Side-chain swaps in a minibinder designed against an archaeal DUF460 protein

The target is a DUF460 domain-containing protein from Archaea, possibly a single domain of it.

Target sequence: MDKLTIIGIDPGTTKSYAVLDLNGNILEVKSSKKLDASKITNNVFKFGKPVLIGTDVKKVPNFVEKIASGLGAKVFKPQTDLQSKHKSRLVKKFLKKRNIEINNKHENDALISAILAYKSIKPLLNKIENKYSNLNTDEIKNLVLKENINIKQAISMIPD

Starting binder sequence: MTTEKAIEILKKKLEAAKKETDGDYDELEDAYDNSMLALDQYDDFEEYQKAQEELYQLFLKSLQ

A model of the two together, with the target as the first chain:
């Protein structure tokens, strides 16, 4: 069961989101003009506890901040916007050998946002899995990512 | 491996990829992904984020 997730959000006129687990598996990609912050929040909770919300732009939109606040999740943002051709290569490489259909540009942008967030923390996730495998690694990841604390502090906060 | 060594390695790999592959995106991204292995030296998430951002900015610069 996938307890922790990463969310990518594209907040345009047609809103879109993508849900990844912490292994990089795509759990859902969805778009609709009828999506709002509440519907996205309710939908993503079906897949687990979001720990990180991604964007593909440096200036985080208010819509994304609202969702992140409601989920208690941190926002990942790139310090520089990725060019369109590089976004296409990123998605193509990530989707290799996966049977996921992306139906429009908004879903593509939401997925890119999730991938960037995932890649930004993947080394940290691997360290926790590899060095602390005898502990509750999901709770360590949750505490480090949500509370912005170091691994040793997170370990001190979990029950034996 | 330290963050300083990872940055040095990434710079060298980016320069080599630009010369050998005419700046091939997949080679530059692979160099970036490999350089991020050095981030496992960090226990502090804020220090982790600073180091990750430095590597990411070098990667983005190489694409320009």
């Amino acid at each position: 069961m996938d307890k922790l997730t990463i969310i990518g959000i594209d907040p345009g006129t047609t809103k879109s989101y993508a849900v990844l687990d912490l292994n990089g598996n795509i759990l859902e990609v969805k778009s609709s003009k009828k999506l709002d912050a509440s519907k996205i929040t309710n939908n993503v909770f079906k897949f687990g506890k979001p720990v990180l919300i991604g964007t593909d732009v440096k200036k985080v939109p208010n819509f994304v901040e609202k969702i992140a606040s409601g989920l208690g999740a941190k926002v990942f943002k790139p310090q520089t916007d990725l060019q369109s051709k590089h976004k296409s290569r990123l998605v193509k490489k990530f989707l290799k050998k996966r049977n996921i259909e992306i139906n429009n540009k908004h879903e593509n942008d939401a997925l890119i946002s999730a991938i960037l967030a995932y890649k930004s923390i993947k080394p940290l996730l691997n360290k926790i899995e590899n060095k602390y495998s005898n502990l509750n690694t999901d709770e360590i990841k949750n505490l480090v990512l949500k509370e912005n604390i170091n691994i040793k502090q997170a370990i001190s906060m979990i029950p034996d | 491996m330290t963050t300083e060594k990872a940055i040095e390695i990434l710079k060298k790999k980016l320069e080599a990829a630009k010369k050998e592959t005419d700046g091939d995106y997949d080679e530059l991204e692979d160099a970036y992904d490999n350089s991020m292995l050095a981030l496992d030296q960090y226990d502090d998430f804020e220090e982790y984020q600073k180091a990750q951002e430095e590597l990411y900015q070098l990667f983005l610069k190489s694409l320009q």

Every structure and effect described here comes from computational prediction, and none from a binding experiment.

Step 1 makes two swaps in the binder's third helix, Q to Y at position 52 and E to R at position 54. The predicted effect is strongly positive. The starting design has no reliable placement on the target, whereas the variant settles with Y52 against target F76 and S120. R54 makes no lasting contact, so the aromatic ring is the likelier cause, although neither swap is tested alone. This variant becomes the parent, the best design so far, on which further swaps are made and judged.

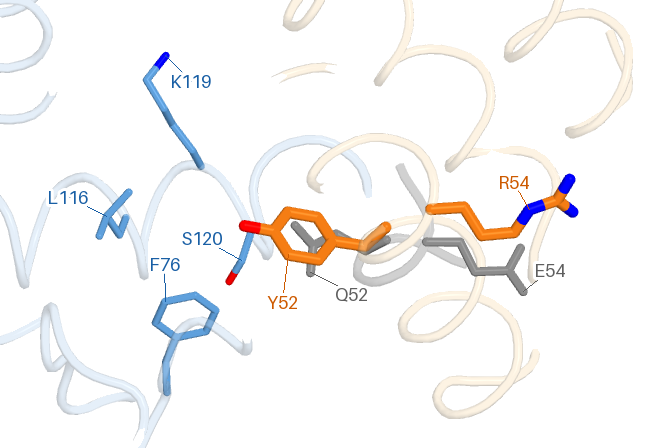
Q to Y at position 52 and E to R at position 54, with old side chains in gray, new ones in orange and target F76, L116, K119 and S120 in blue. These views use one predicted model apiece and draw its polar contacts as dashes; the description keeps to bonds found in a majority of the models.

Step 2 swaps F to Y at position 45. Predicted binding is essentially unchanged, and the parent stays. Both rings lie against target L124 and N148, and the tyrosine also reaches V144. The added hydroxyl appears to be tolerated without benefit.

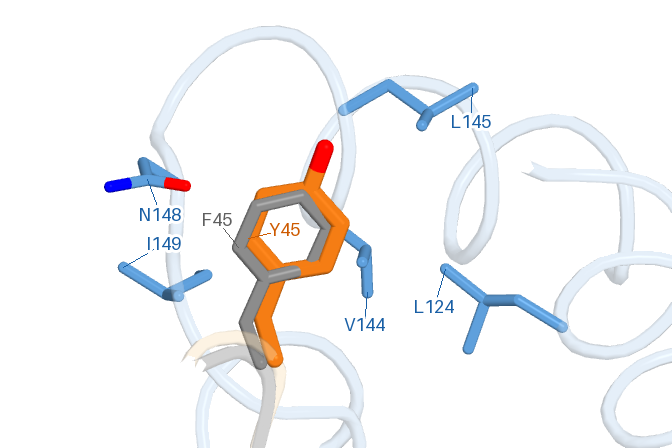
F to Y at position 45, with target L124, V144 and N148.

Step 3 combines E to M at position 29 with D to E at position 30, in the second helix. The pair is predicted to impair binding and is dropped. M29 still touches target K93 but cannot form the glutamate's salt bridges to K93 and K119. E30 keeps its charge yet loses the aspartate's bridge to K93. Weaker pairing with these lysines is a plausible cause.

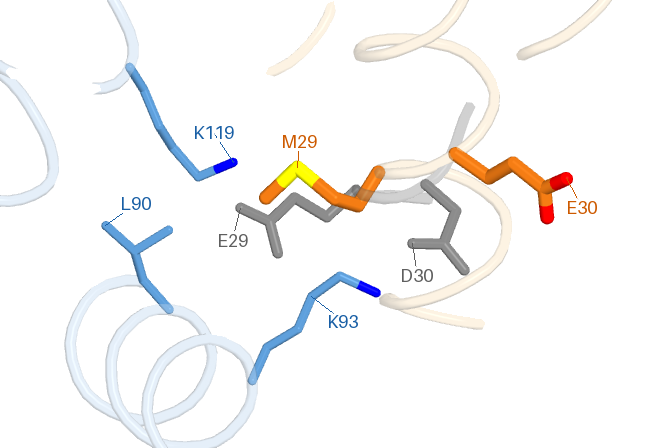
E to M at position 29 and D to E at position 30, with target L90, K93 and K119.

Step 4 changes Y to M at position 42, in the loop between the second and third helices. This is computed to be unfavorable, so the tyrosine stays. Either residue hydrogen-bonds to target K127 through its backbone, and the contacts do not explain the decline.

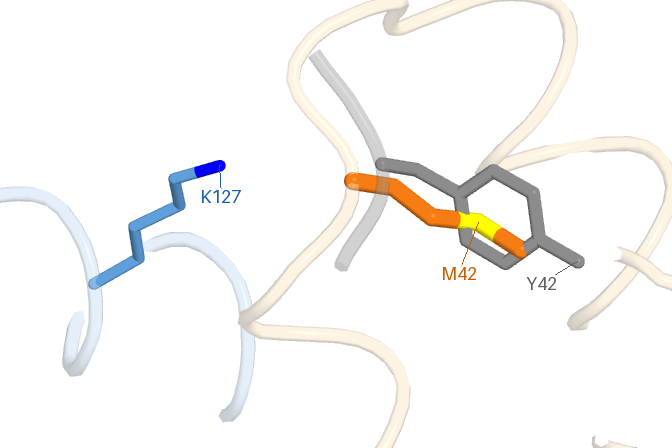
Y to M at position 42, with target K127.

Step 5 pairs D to Q at position 26 with Y to E at position 42. The predicted effect is strongly negative, and both are discarded. D26 forms a salt bridge with target R89 and rests on K93, while neutral Q26 only grazes K93. E42 keeps the backbone bond to K127, but the binder shifts, and its L39 leaves target P123. Either swap could be responsible.

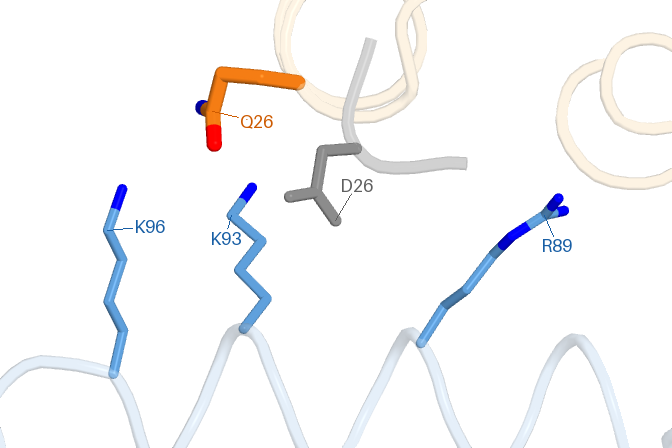
D to Q at position 26, with target R89, K93 and K96.

Step 6 swaps Y to V at position 56, in the third helix. It is predicted to impair binding and is not kept. The tyrosine lies against target P78 and hydrogen-bonds to the backbone of T80. Valine, short and without a hydroxyl, makes no stable contact, which suggests that this position needs reach.

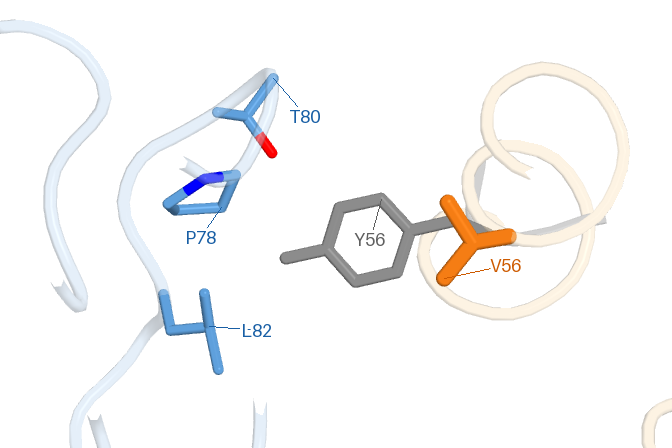
Y to V at position 56, with target P78, T80 and L82.

Step 7 introduces D to N at position 30 and L to P at position 60. Together they are computed to be highly unfavorable and are rejected. In the parent, D30 pairs with target K93 and L60 sits against T80 and L82; the variant has no dependable pose. Proline may disrupt the third helix, but the lost charge could also contribute.

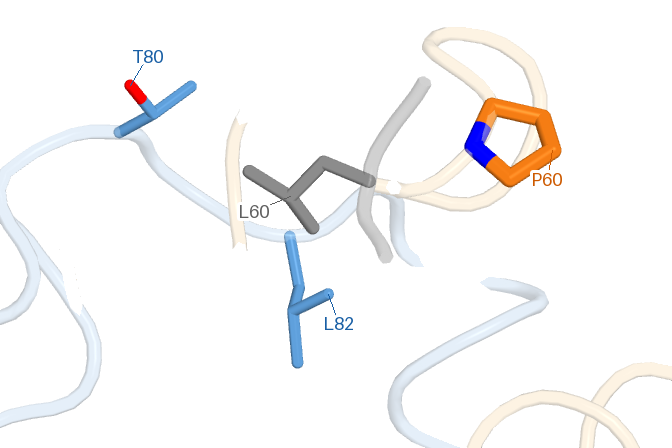
L to P at position 60, overlaid on the parent's pose, with target T80 and L82.

Step 8 tries E to W at position 29 and L to N at position 60. Binding is predicted to be greatly impaired, and the parent stands. The model cannot place the variant with confidence. Tryptophan removes the charge that pairs with target K93 and K119, and asparagine puts a polar group where leucine meets L82. Their effects cannot be separated.

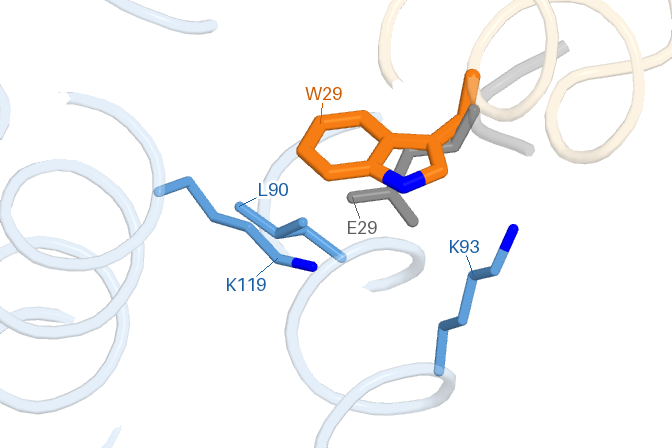
E to W at position 29, with target L90, K93 and K119.

Step 9 swaps D to P at position 40 and D to Q at position 43. The predicted effect is negative, and neither is retained. Both aspartates engage target K127, D40 through a backbone hydrogen bond and packing, D43 through a salt bridge. In the shifted pose, P40 has no regular partner and Q43 only brushes target I149, N150 and Q153.

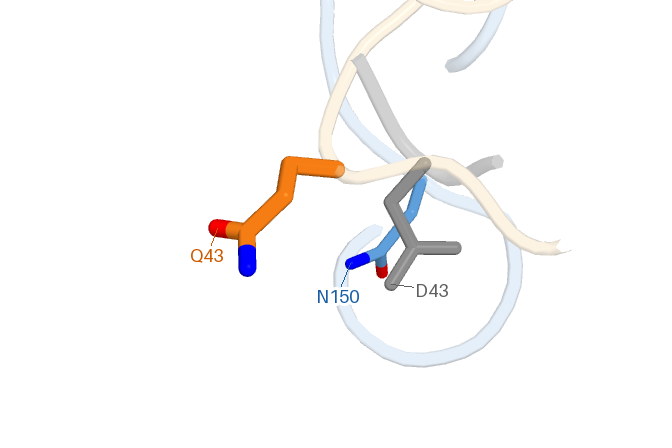
D to Q at position 43, with the parent overlaid on the new pose beside target N150.

Step 10 makes a single swap, D to L at position 43. It is computed to be unfavorable and is set aside. The salt bridge to target K127 disappears, leucine scarcely reaches N150, and the pose moves again. This loop aspartate probably helps hold the binder in register.

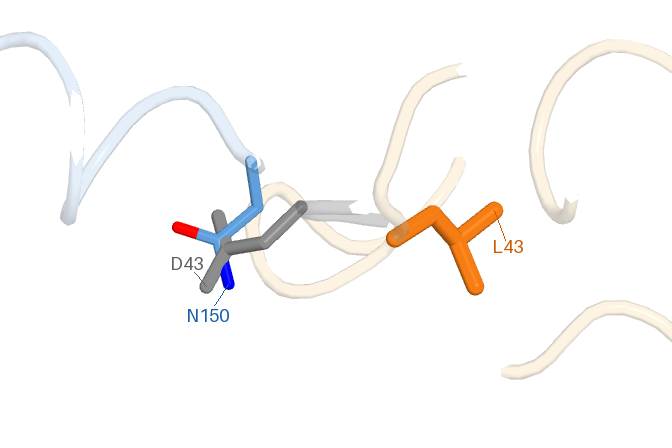
D to L at position 43, with the parent overlaid on the new pose beside target N150.

Step 11 changes L to K at position 39, late in the second helix. The predicted effect is sharply negative, so leucine remains. L39 rests on target P123, and with lysine no reliable pose emerges. A positive charge likely suits neither this nonpolar contact nor the nearby target K127.

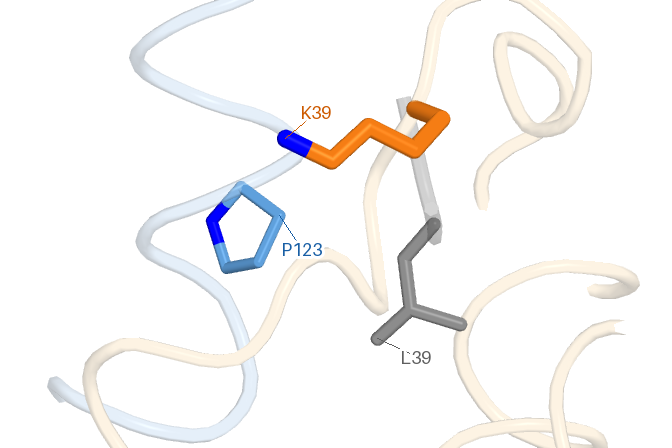
L to K at position 39, overlaid on the parent's pose, with target P123.

Step 12 combines F to N at position 45 with L to V at position 60. The combination is predicted to impair binding severely and is dropped. The parent's ring against target L124 and N148 gives way to a small polar group, and the side chain facing T80 and L82 shortens. No trustworthy pose remains, perhaps because both ends of the third helix lose nonpolar surface.

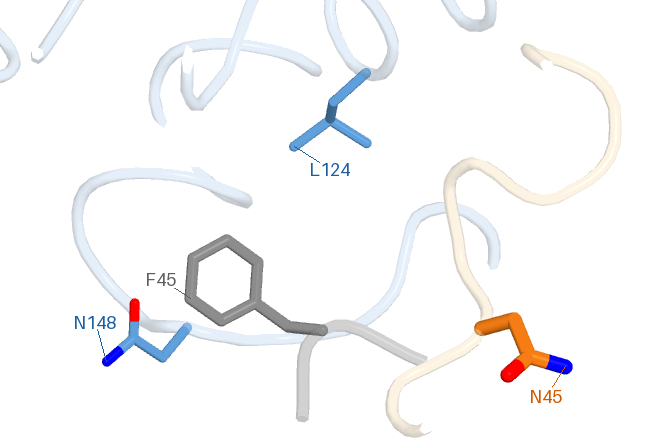
F to N at position 45, overlaid on the parent's pose, with target L124 and N148.

Step 13 swaps D to H at position 33, in the second helix. This is predicted to improve binding, and the variant becomes the parent. The aspartate's salt bridge to target K119 is lost, and histidine finds no steady partner. Elsewhere, binder D43 gains packing on target I151 and K152 and binder F45 reaches K74, while binder D30 loses its bridge to K93. The benefit may come from this resettling, since the local contacts do not account for it.

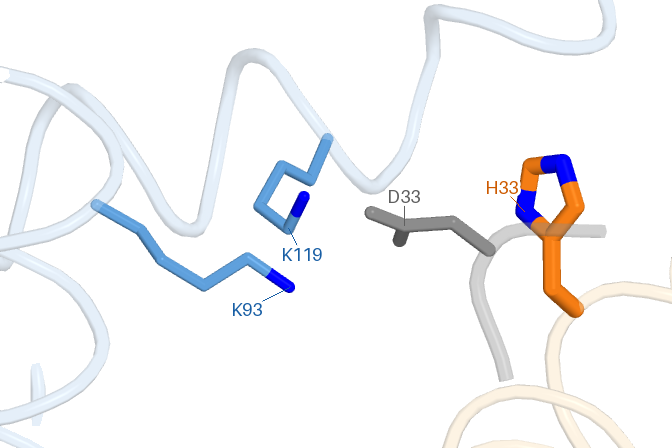
D to H at position 33, with target K93 and K119.

Step 14 pairs L to E at position 39 with D to N at position 43. The result is computed to be very unfavorable, and the parent is kept. E39 lies against target K127 and I151, where leucine only grazed P123. N43, however, gives up the salt bridge to K127, the backbone bond to I151 and the packing on I151 and K152. The pose shifts, as it does whenever position 43 loses its charge, although E39 may share the blame.

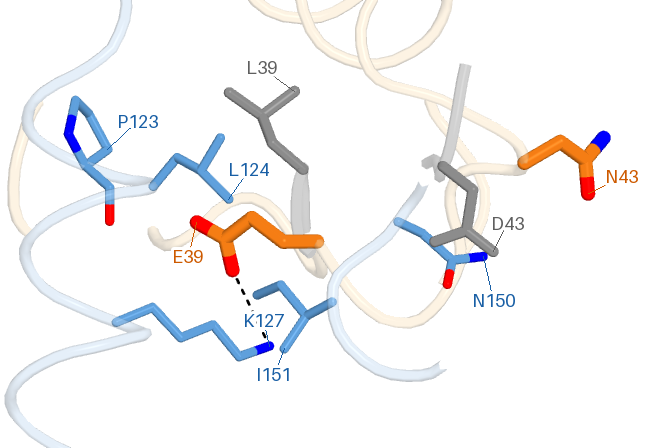
L to E at position 39 and D to N at position 43, with the parent overlaid on the new pose beside target P123, K127, N150 and I151.

Step 15 changes D to F at position 40. The predicted effect is strongly negative, and the swap is rejected. D40 bonds to target K127 through its backbone, which phenylalanine could in principle also do, yet the variant cannot be placed reliably. The ring may be too bulky or too nonpolar here.

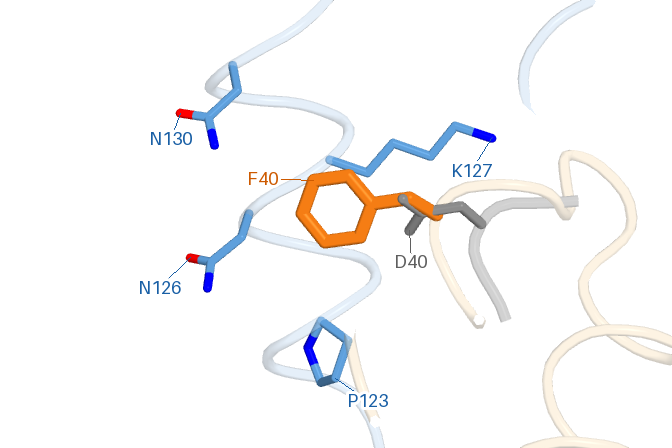
D to F at position 40, with target P123, N126, K127 and N130.

Step 16 makes the swaps Y to P at position 25 and M to L at position 36. They are computed to be favorable, giving a new parent. Y25 lies against target H86 and R89, whereas P25 packs against R89 and adds a backbone hydrogen bond to it. L36 keeps the methionine's contact with P123. Binder E29 gains a salt bridge to R89, and binder Y56 now bonds to H86. Proline often suits the start of a helix and may make room here, but its share is not isolated.

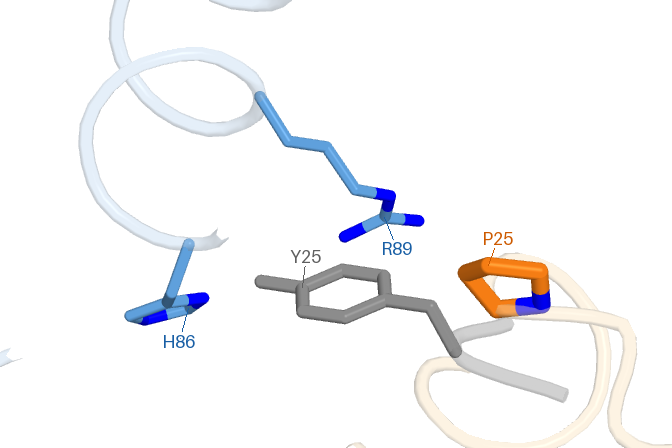
Y to P at position 25, with target H86 and R89.

Step 17 combines F to Y at position 45 with E to Q at position 53. The predicted effect is positive, and both are carried forward. Y45 meets the same target residues as phenylalanine: K74, I121, L124 and L145. Q53 keeps the contact with target Q79, adds packing on F76, and moves its hydrogen bond from the backbone of Q79 to that of K77. Its amide can donate to a backbone carbonyl, which a carboxylate cannot. Glutamine is the likelier contributor, as the tyrosine swap alone made no difference in an earlier parent.

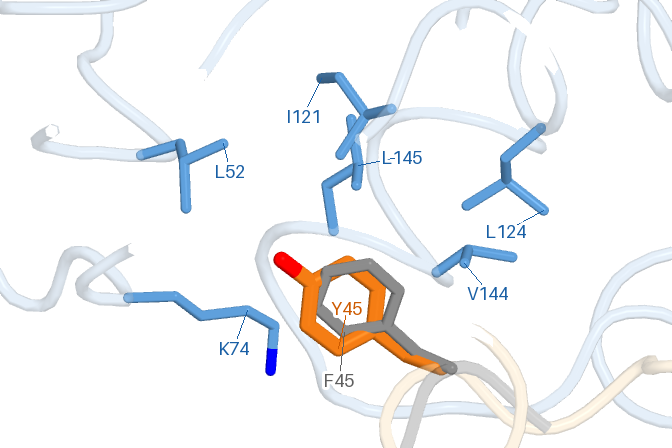
F to Y at position 45, with target K74, I121, L124 and L145.

Step 18 swaps Q to R at position 41 and Q to S at position 53. Binding is predicted to be much impaired, and the parent stands. Q41 lightly touches target K127, while R41 has no stable contact. S53 retains Q79 but loses F76 and the bond to K77. Serine may be too short, and arginine may be repelled by K127.

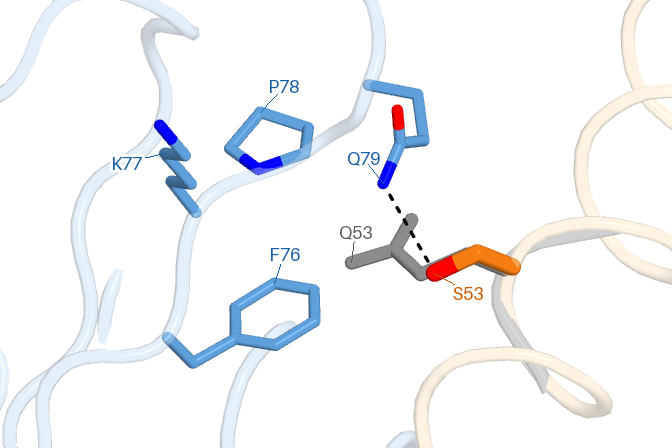
Q to S at position 53, with target F76, K77, P78 and Q79.

The best design is the variant from step 17, which keeps the swaps of steps 1, 13, 16 and 17. It has a confidently modelled interface and is predicted to bind far better than the starting design.

Final binder sequence: MTTEKAIEILKKKLEAAKKETDGDPDELEDAYHNSLLALDQYDDYEEYQKAYQRLYQLFLKSLQ

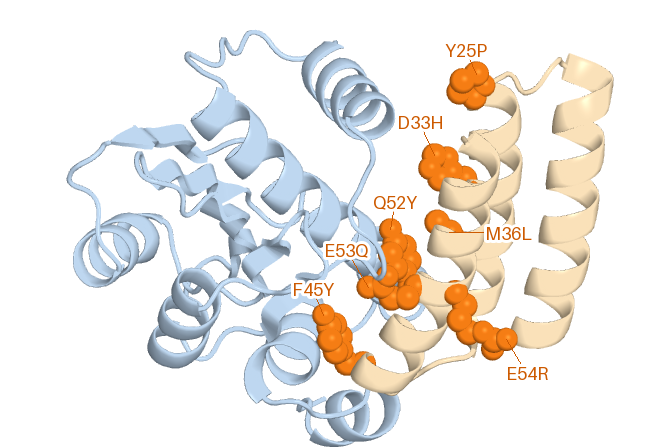
The final complex, with the target in pale blue, the binder in pale orange and side chains that differ from the start as orange spheres.

For this target, the predictions favor a third helix that presents large, uncharged side chains. Binder Y45 and Y48 cover the patch around target I121 and L124, and position 45 accepts either F or Y. Y52 sits on target F76 and S120, Q53 reaches the backbone of K77, Y56 bonds to H86, and L60 packs against L82 and H86. On the second helix, binder P25 meets target R89 and L36 rests on P123.

The predictions also favor acids opposite particular basic residues: binder D26 and E29 facing target R89 and K93, and D40 and D43 beside K127. Not every salt bridge is needed, as position 33 does better with histidine. They disfavor removing the charge at 43, lysine at 39, phenylalanine at 40, methionine in place of Y42 and valine in place of Y56. Shortening the side chains at 45, 53 or 60 also looks risky, although that evidence comes only from paired swaps.